# Minibinder mutations against a MerR family regulator

The target is a bacterial MerR family DNA-binding transcriptional regulator.

Target sequence: MPNTSSTMGTFSDFLTIGEAASILGVAVSTLRNWDREGKLRAARHPVNRYRLYRRKDLELLIEQLHASADGRRG

Starting minibinder: SLSLEEIAKILLKEYQKNPNKTTAEAIIKALGEEINPAVIVDVLDKLDDKYIEEFAKYLKEKAKKDKEKYKYIIEVIANEFGDEVKEILLSN

All structures and binding outcomes described here came from computer predictions, and none was measured.

## Helix 5 and the target's Y50

The first mutant carried V76→M in helix 5 of the binder, where the valine packed against the target's Y50. Grafting it onto the starting design left the predicted grip on the target about the same. Methionine also lay against Y50, suggesting that either nonpolar side chain could cover the ring. The valine was retained.

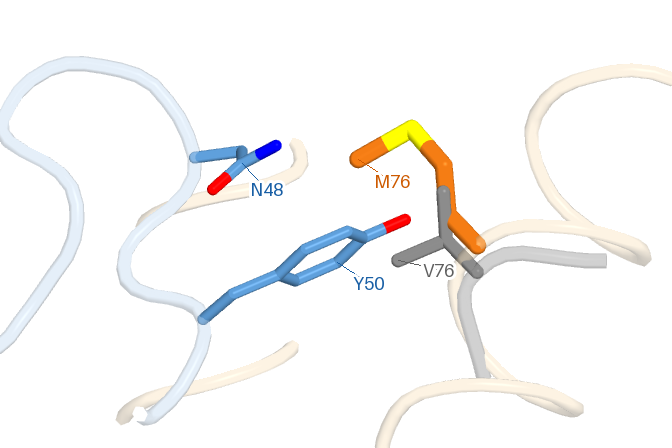
V76→M beside target N48 and Y50, with the old side chain in gray, the new one in orange and the target's residues in blue. These views use one predicted model apiece and draw its polar contacts as dashes; the text follows the consensus of the predictions, so the two can differ.

The mutation E80→F replaced a glutamate on the same helix that packed against target Y50, hydrogen-bonded to the backbone of target R51 and formed a salt bridge with its side chain. Predicted binding worsened, and the mutation was dropped. The mutant could not be placed reliably on the target. Phenylalanine can pack against a tyrosine, but it probably fell short because it could not replace the polar links to R51.

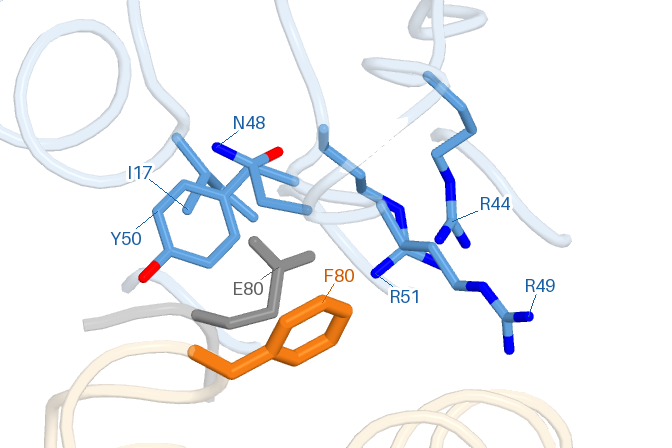
E80→F with target residues including R49, Y50 and R51.

## The target's arginines and the edges of the site

The mutant A38→T/D42→W/D83→Q altered helix 3 and a loop of the binder. A38 had packed against target N48 and R49, D42 had packed and paired its charge with R49, and D83 had hydrogen-bonded to the side chain and backbone of target S29. When modelled, the combination appeared to impair binding, and it was set aside. No dependable binding geometry emerged. Lost negative charge and added bulk were both plausible causes, but the effect could not be assigned to any one mutation.

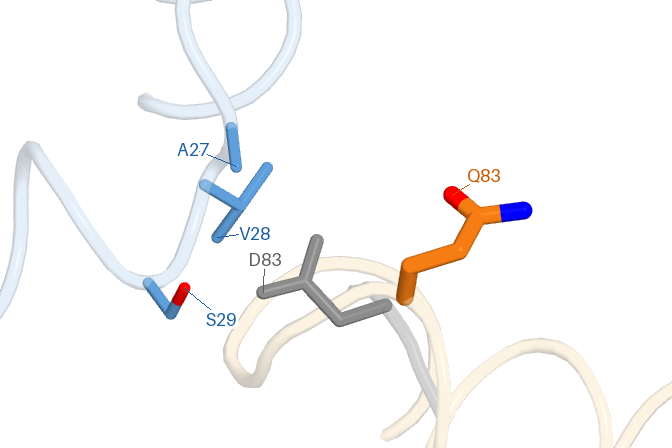
D83→Q near target A27, V28 and S29, with the mutant overlaid on the earlier design's pose.

D45→E lengthened an acidic side chain in helix 3 that formed salt bridges with the target's R32, R36, R44 and R51. For predicted binding, the mutation was harmful, so the aspartate stayed. The mutant's position on the target was uncertain. Since glutamate kept the charge, the likely problem was reach: an extra methylene group could displace the carboxylate from the spot where these arginines converged.

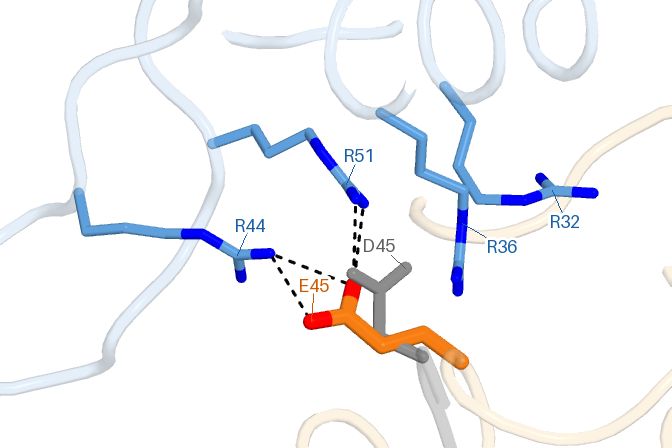
D45→E among target R32, R36, R44 and R51.

In binder helix 4, I52→Q replaced an isoleucine that only grazed target R32. Introducing it decreased the predicted affinity, and it was not kept. The model gave no trustworthy arrangement of the complex. So faint a contact hardly explained the loss, although a polar residue here may have disturbed the binder's own packing.

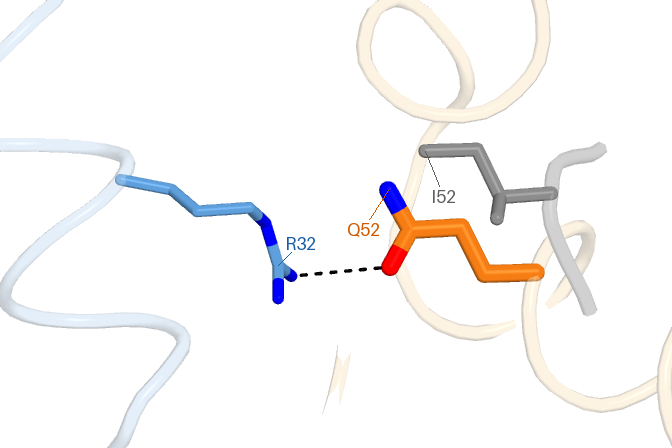
I52→Q near target R32.

Q16→N shortened an amide side chain in binder helix 1 that had no lasting contact with the target. The mutant and the best design so far were predicted to bind about equally well, and the glutamine remained. Asparagine likewise stayed clear of the target, as might be expected of a conservative mutation outside the interface.

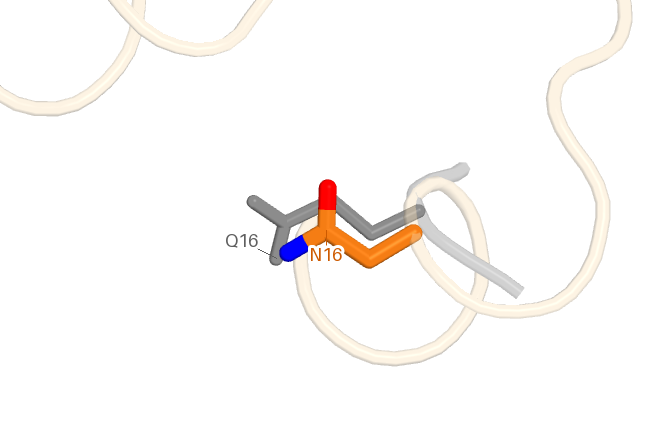
Q16→N, with no target residue close enough to be drawn.

D45→A removed the binder carboxylate that paired with target R32, R36, R44 and R51. Placing it in the best design so far loosened the predicted grip, and it was discarded. The mutant had no well-defined placement. Alanine was unlikely to crowd anything, so the result pointed to the missing charge. Taken with the glutamate mutant, it suggested that both charge and length mattered here.

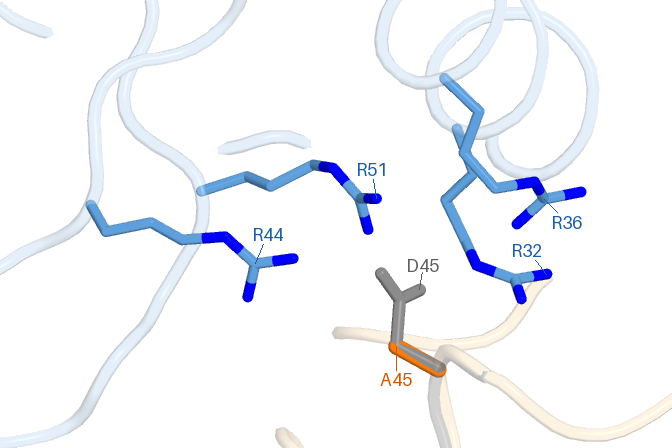
D45→A among target R32, R36, R44 and R51, with the mutant overlaid on the earlier design's pose.

N79→K put a positive charge in helix 5, where the binder's asparagine had brushed target I17. Predicted binding held steady, and the mutation was not adopted. The lysine made only glancing contact with target I17, G18 and Y50. Apparently there was room for a longer side chain, but this one found no firm partner.

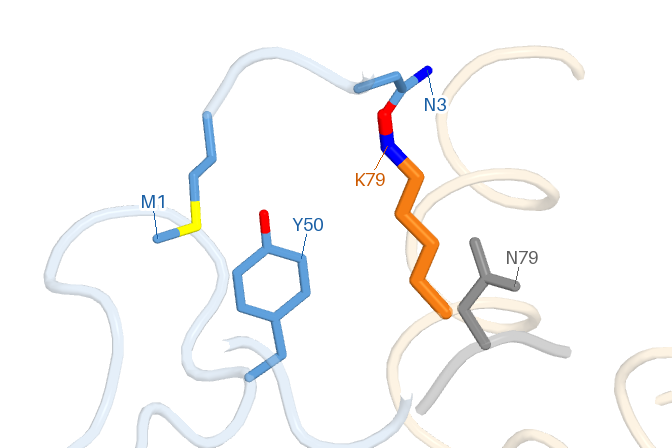
N79→K with target M1, N3 and Y50.

## Helix 3 and the target's N48 and R49

D42→F replaced the binder aspartate that packed against target R49 and formed a salt bridge with it. In the model, this appeared to weaken binding, and D42 was kept. The complex could not be predicted with confidence. An aromatic ring can stack on an arginine, but here it seemed a poor substitute for a small, oppositely charged group. The earlier loss with the mutant containing D42→W fitted the same reading.

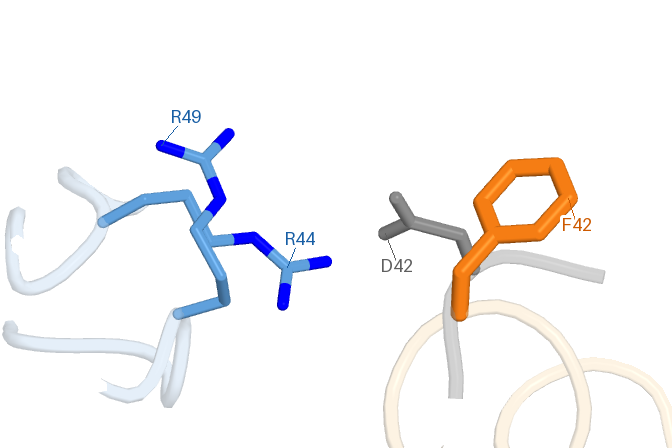
D42→F beside target R44 and R49.

Next door, V41→N replaced a binder valine that lay in light contact with target R44 and R49. The mutation was predicted to benefit binding, and this mutant became the best design so far. The asparagine hydrogen-bonded to the backbone of target N48 and R49 and packed against R49. The gain probably arose because an amide, little larger than the valine, could satisfy backbone polar groups that a hydrocarbon could not.

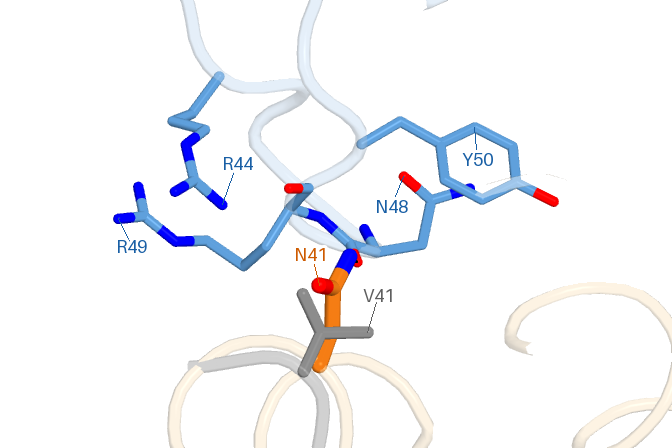
V41→N with target R44, N48, R49 and Y50.

## Helices 3, 4 and 5 across the binding face

D45→H/V76→G/E80→T was made in the design containing N41. There, binder D45 formed its salt bridges with the arginine cluster and used its backbone to hydrogen-bond to target R32 and R36. V76 and E80 packed against target Y50, and E80 also bonded to the backbone of target R51. Introducing these mutations sharply decreased the predicted affinity, and none was kept. No reliable complex was obtained. The mutant had given up the acid facing the arginines and trimmed the side chains around Y50, so it probably suffered in both regions.

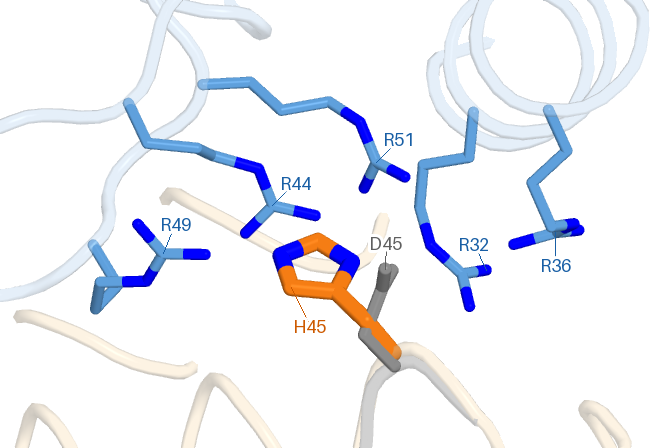
D45→H among target R32, R36, R44, R49 and R51, with the mutant overlaid on the earlier design's pose.

D45→I/V76→F/N79→F placed hydrophobic side chains where binder D45 had engaged the arginines, V76 had rested on target Y50, and N79 had skimmed target I17, G18 and Y50. This mutant was predicted to bind far more weakly than the best design so far, which stayed in place. Its docking was unresolved. Isoleucine could not offset the arginines' charge, a likely contributor, but the effects of the phenylalanines could not be separated from it.

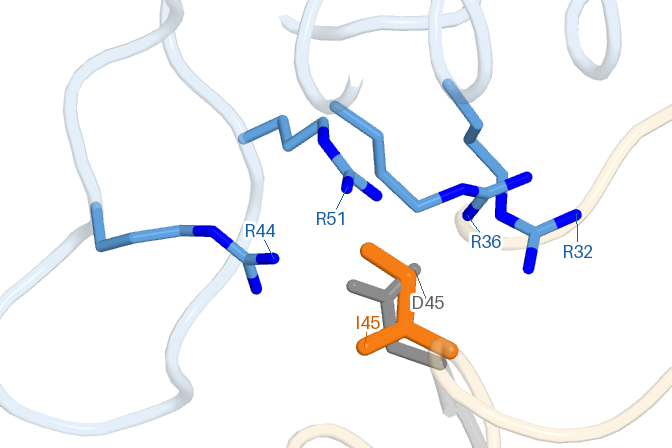
D45→I among target R32, R36, R44 and R51, with the mutant overlaid on the earlier design's pose.

V76→M/N79→E/E80→Q was confined to binder helix 5. V76 and E80 had packed against target Y50, E80 had bonded to the backbone of target R51, and N79 had only lightly met target I17, G18 and Y50. Grafting the set onto the best design so far improved its predicted grip, and all three mutations were carried forward.

M76 and Q80 preserved the packing on Y50, and Q80 kept the bond to the R51 backbone, showing that this bond did not need a charged side chain. E79 packed against target T16 and hydrogen-bonded both to T16 and to the backbone of G18. These new contacts offered a plausible explanation, and V76→M alone had been neutral earlier, but the mutant did not isolate the source of the gain.

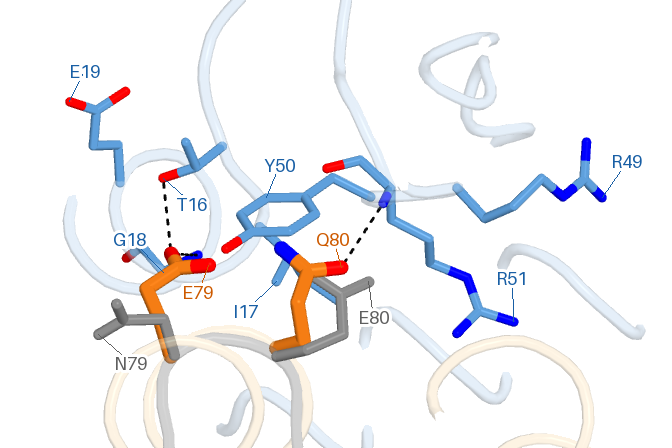
N79→E and E80→Q with target residues including T16, G18, Y50 and R51.

N41→A/E79→N/Q80→P altered a set of the binder's hydrogen-bonding residues. N41 had bound the backbone of target N48 and R49, E79 had bound T16 and the G18 backbone, and Q80 had bound the R51 backbone while packing on Y50. Predicted binding worsened greatly, and the mutant was abandoned. The model could not settle on a bound arrangement. Alanine and proline lack polar side chains, and proline may also have distorted helix 5, though the share of each mutation was unknown.

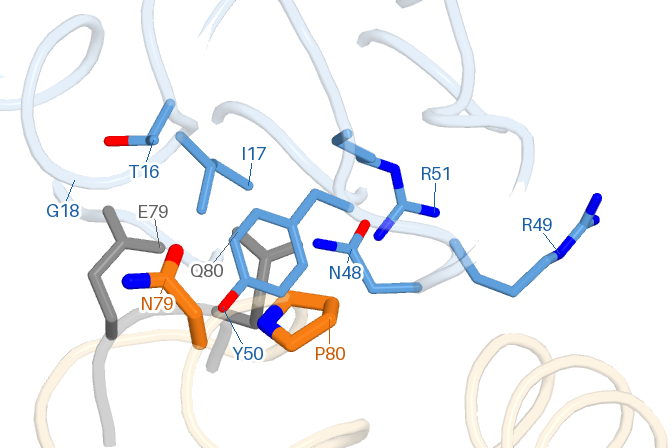
E79→N and Q80→P with target residues including T16, G18, Y50 and R51.

D45→K/I52→M/F81→T changed binder residues around target R32. D45 had paired with it and the neighboring arginines, I52 had just reached it, and F81 in helix 5 had packed against it. As modelled, the combination appeared to impair binding severely, and it went no further. The binding mode was left in doubt. Lysine would be expected to repel the arginines, and threonine offered R32 much less surface than phenylalanine, but neither effect was tested alone.

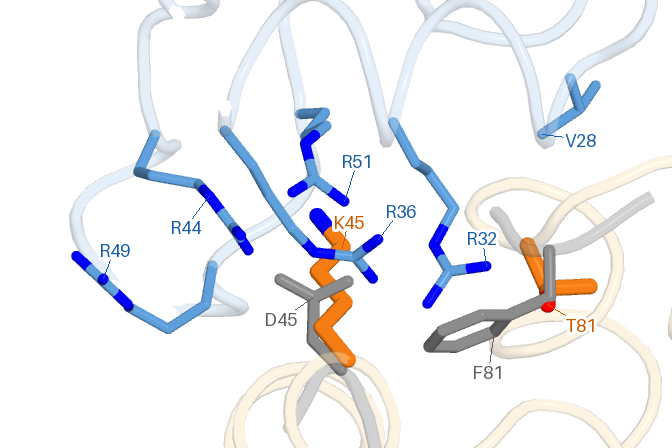
D45→K and F81→T with target residues including R32, R36, R44 and R51, the mutant overlaid on the earlier design's pose.

D45→F exchanged only the binder aspartate, with its salt bridges to target R32, R36, R44 and R51 and its backbone hydrogen bond to R36. The mutation was predicted to be very harmful to binding and was rejected. No credible placement was found. A large, uncharged ring presumably suited neither the space nor the charge of this site, in keeping with every other replacement of D45.

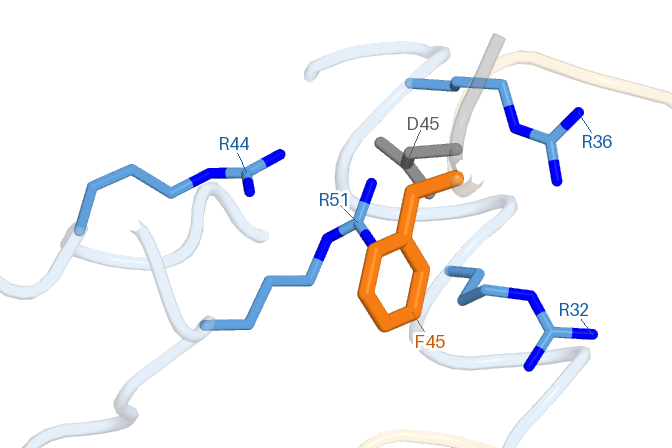
D45→F among target R32, R36, R44 and R51.

## Helices 5 and 6, in and around the interface

I73→Q replaced an isoleucine in binder helix 5 that made no persistent contact with the target. Introducing it lowered the predicted affinity, so I73 was retained. The glutamine did not engage the target either, and the contacts did not explain the result. One possibility was that the isoleucine helped hold helix 5 against the rest of the binder.

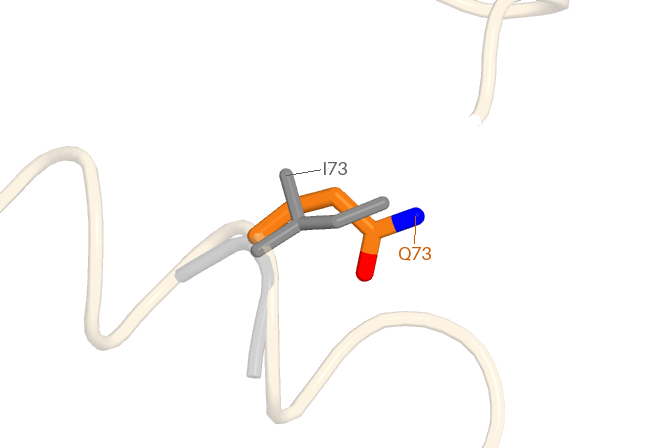
I73→Q, with no target residue close enough to be drawn.

V85→P, in binder helix 6, also replaced a residue without a stable target contact. This mutant was predicted to bind more tightly than the best design so far and took its place. The proline stayed off the target, but contacts shifted elsewhere. Binder E79 gained packing against target Y50, while binder P37 lost its packing on N48, and N41 lost its bond to the N48 backbone and its packing on R49. Proline restricts the backbone and may have adjusted how the binder sat, although these shifts did not clearly account for the gain.

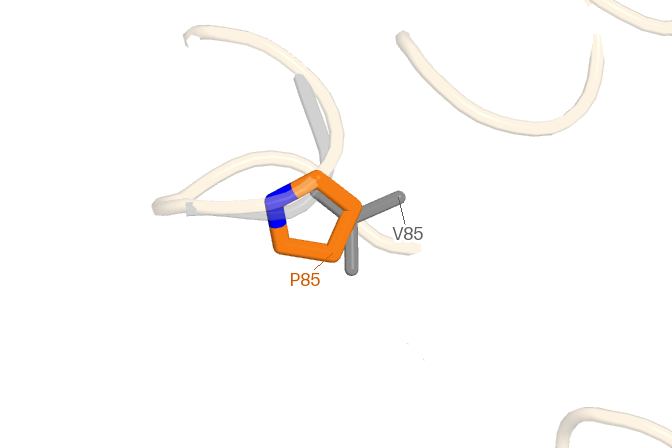
V85→P, with no target residue close enough to be drawn.

E79→N was then made by itself in the design containing P85. The binder's glutamate had packed against target T16 and Y50 and hydrogen-bonded to T16 and the backbone of G18. Putting asparagine in its place greatly loosened the predicted grip, and E79 stayed.

N79 kept the contacts with T16 and Y50 but lost the bond to G18. Elsewhere, binder D83 lost its hydrogen bonds to target S29, while N41 regained packing on R49. A carboxylate long enough to reach the backbone at the start of a target helix therefore seemed important in this design. That reading also fitted the earlier lysine, which had length but could not accept such a bond.

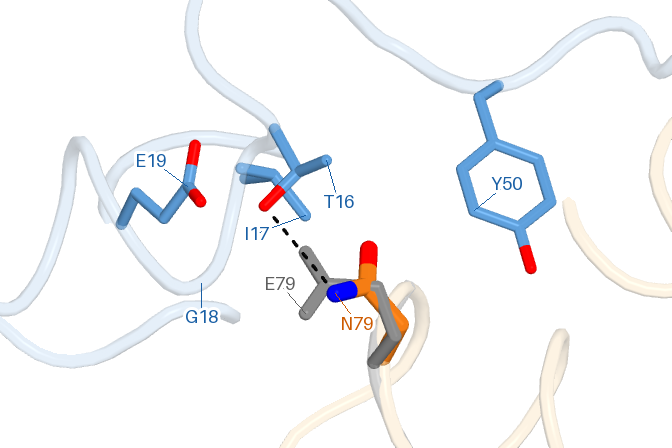
E79→N with target T16, I17, G18, E19 and Y50.

## The interface as a whole

The best design overall carried V41→N/V76→M/N79→E/E80→Q/V85→P. It was predicted to bind far better than the starting design, and its interface was modelled with confidence.

Final minibinder: SLSLEEIAKILLKEYQKNPNKTTAEAIIKALGEEINPAVINDVLDKLDDKYIEEFAKYLKEKAKKDKEKYKYIIEMIAEQFGDEPKEILLSN

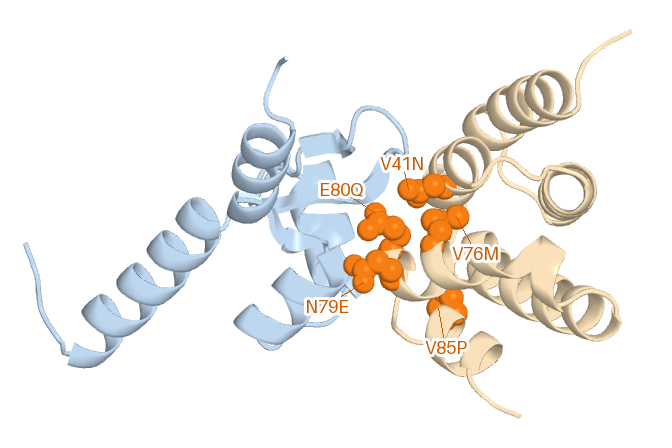
The whole final complex, with the target in pale blue, the binder in pale orange and the side chains that differ from the start as orange spheres.

The predictions favored a binder that met this arginine-rich surface with precisely placed acids. Position 45 called for aspartate, which paired with target R32, R44 and R51 in the final model, and even glutamate did not substitute. Binder D42 supplied a partner for target R49, while binder D49 and F81 met target R32 through a salt bridge and packing, respectively.

Around these charges, the predictions favored side chains able to hydrogen-bond to the target's backbone: asparagine at binder position 41 for R49, glutamate at 79 for G18 as well as the T16 side chain, and glutamine or glutamate at 80 for R51. Valine or methionine at 76 covered target Y50 about equally well. Binder A38 packed against target N48 and R49, and D83 bonded to target S29, though neither was mutated alone. Away from the target, proline was preferred to valine at 85.

The predictions argued against replacing D45, putting phenylalanine at 42 or 80, shortening E79 to asparagine, and exchanging I52 or I73 for glutamine, even though those isoleucines had little or no contact with the target.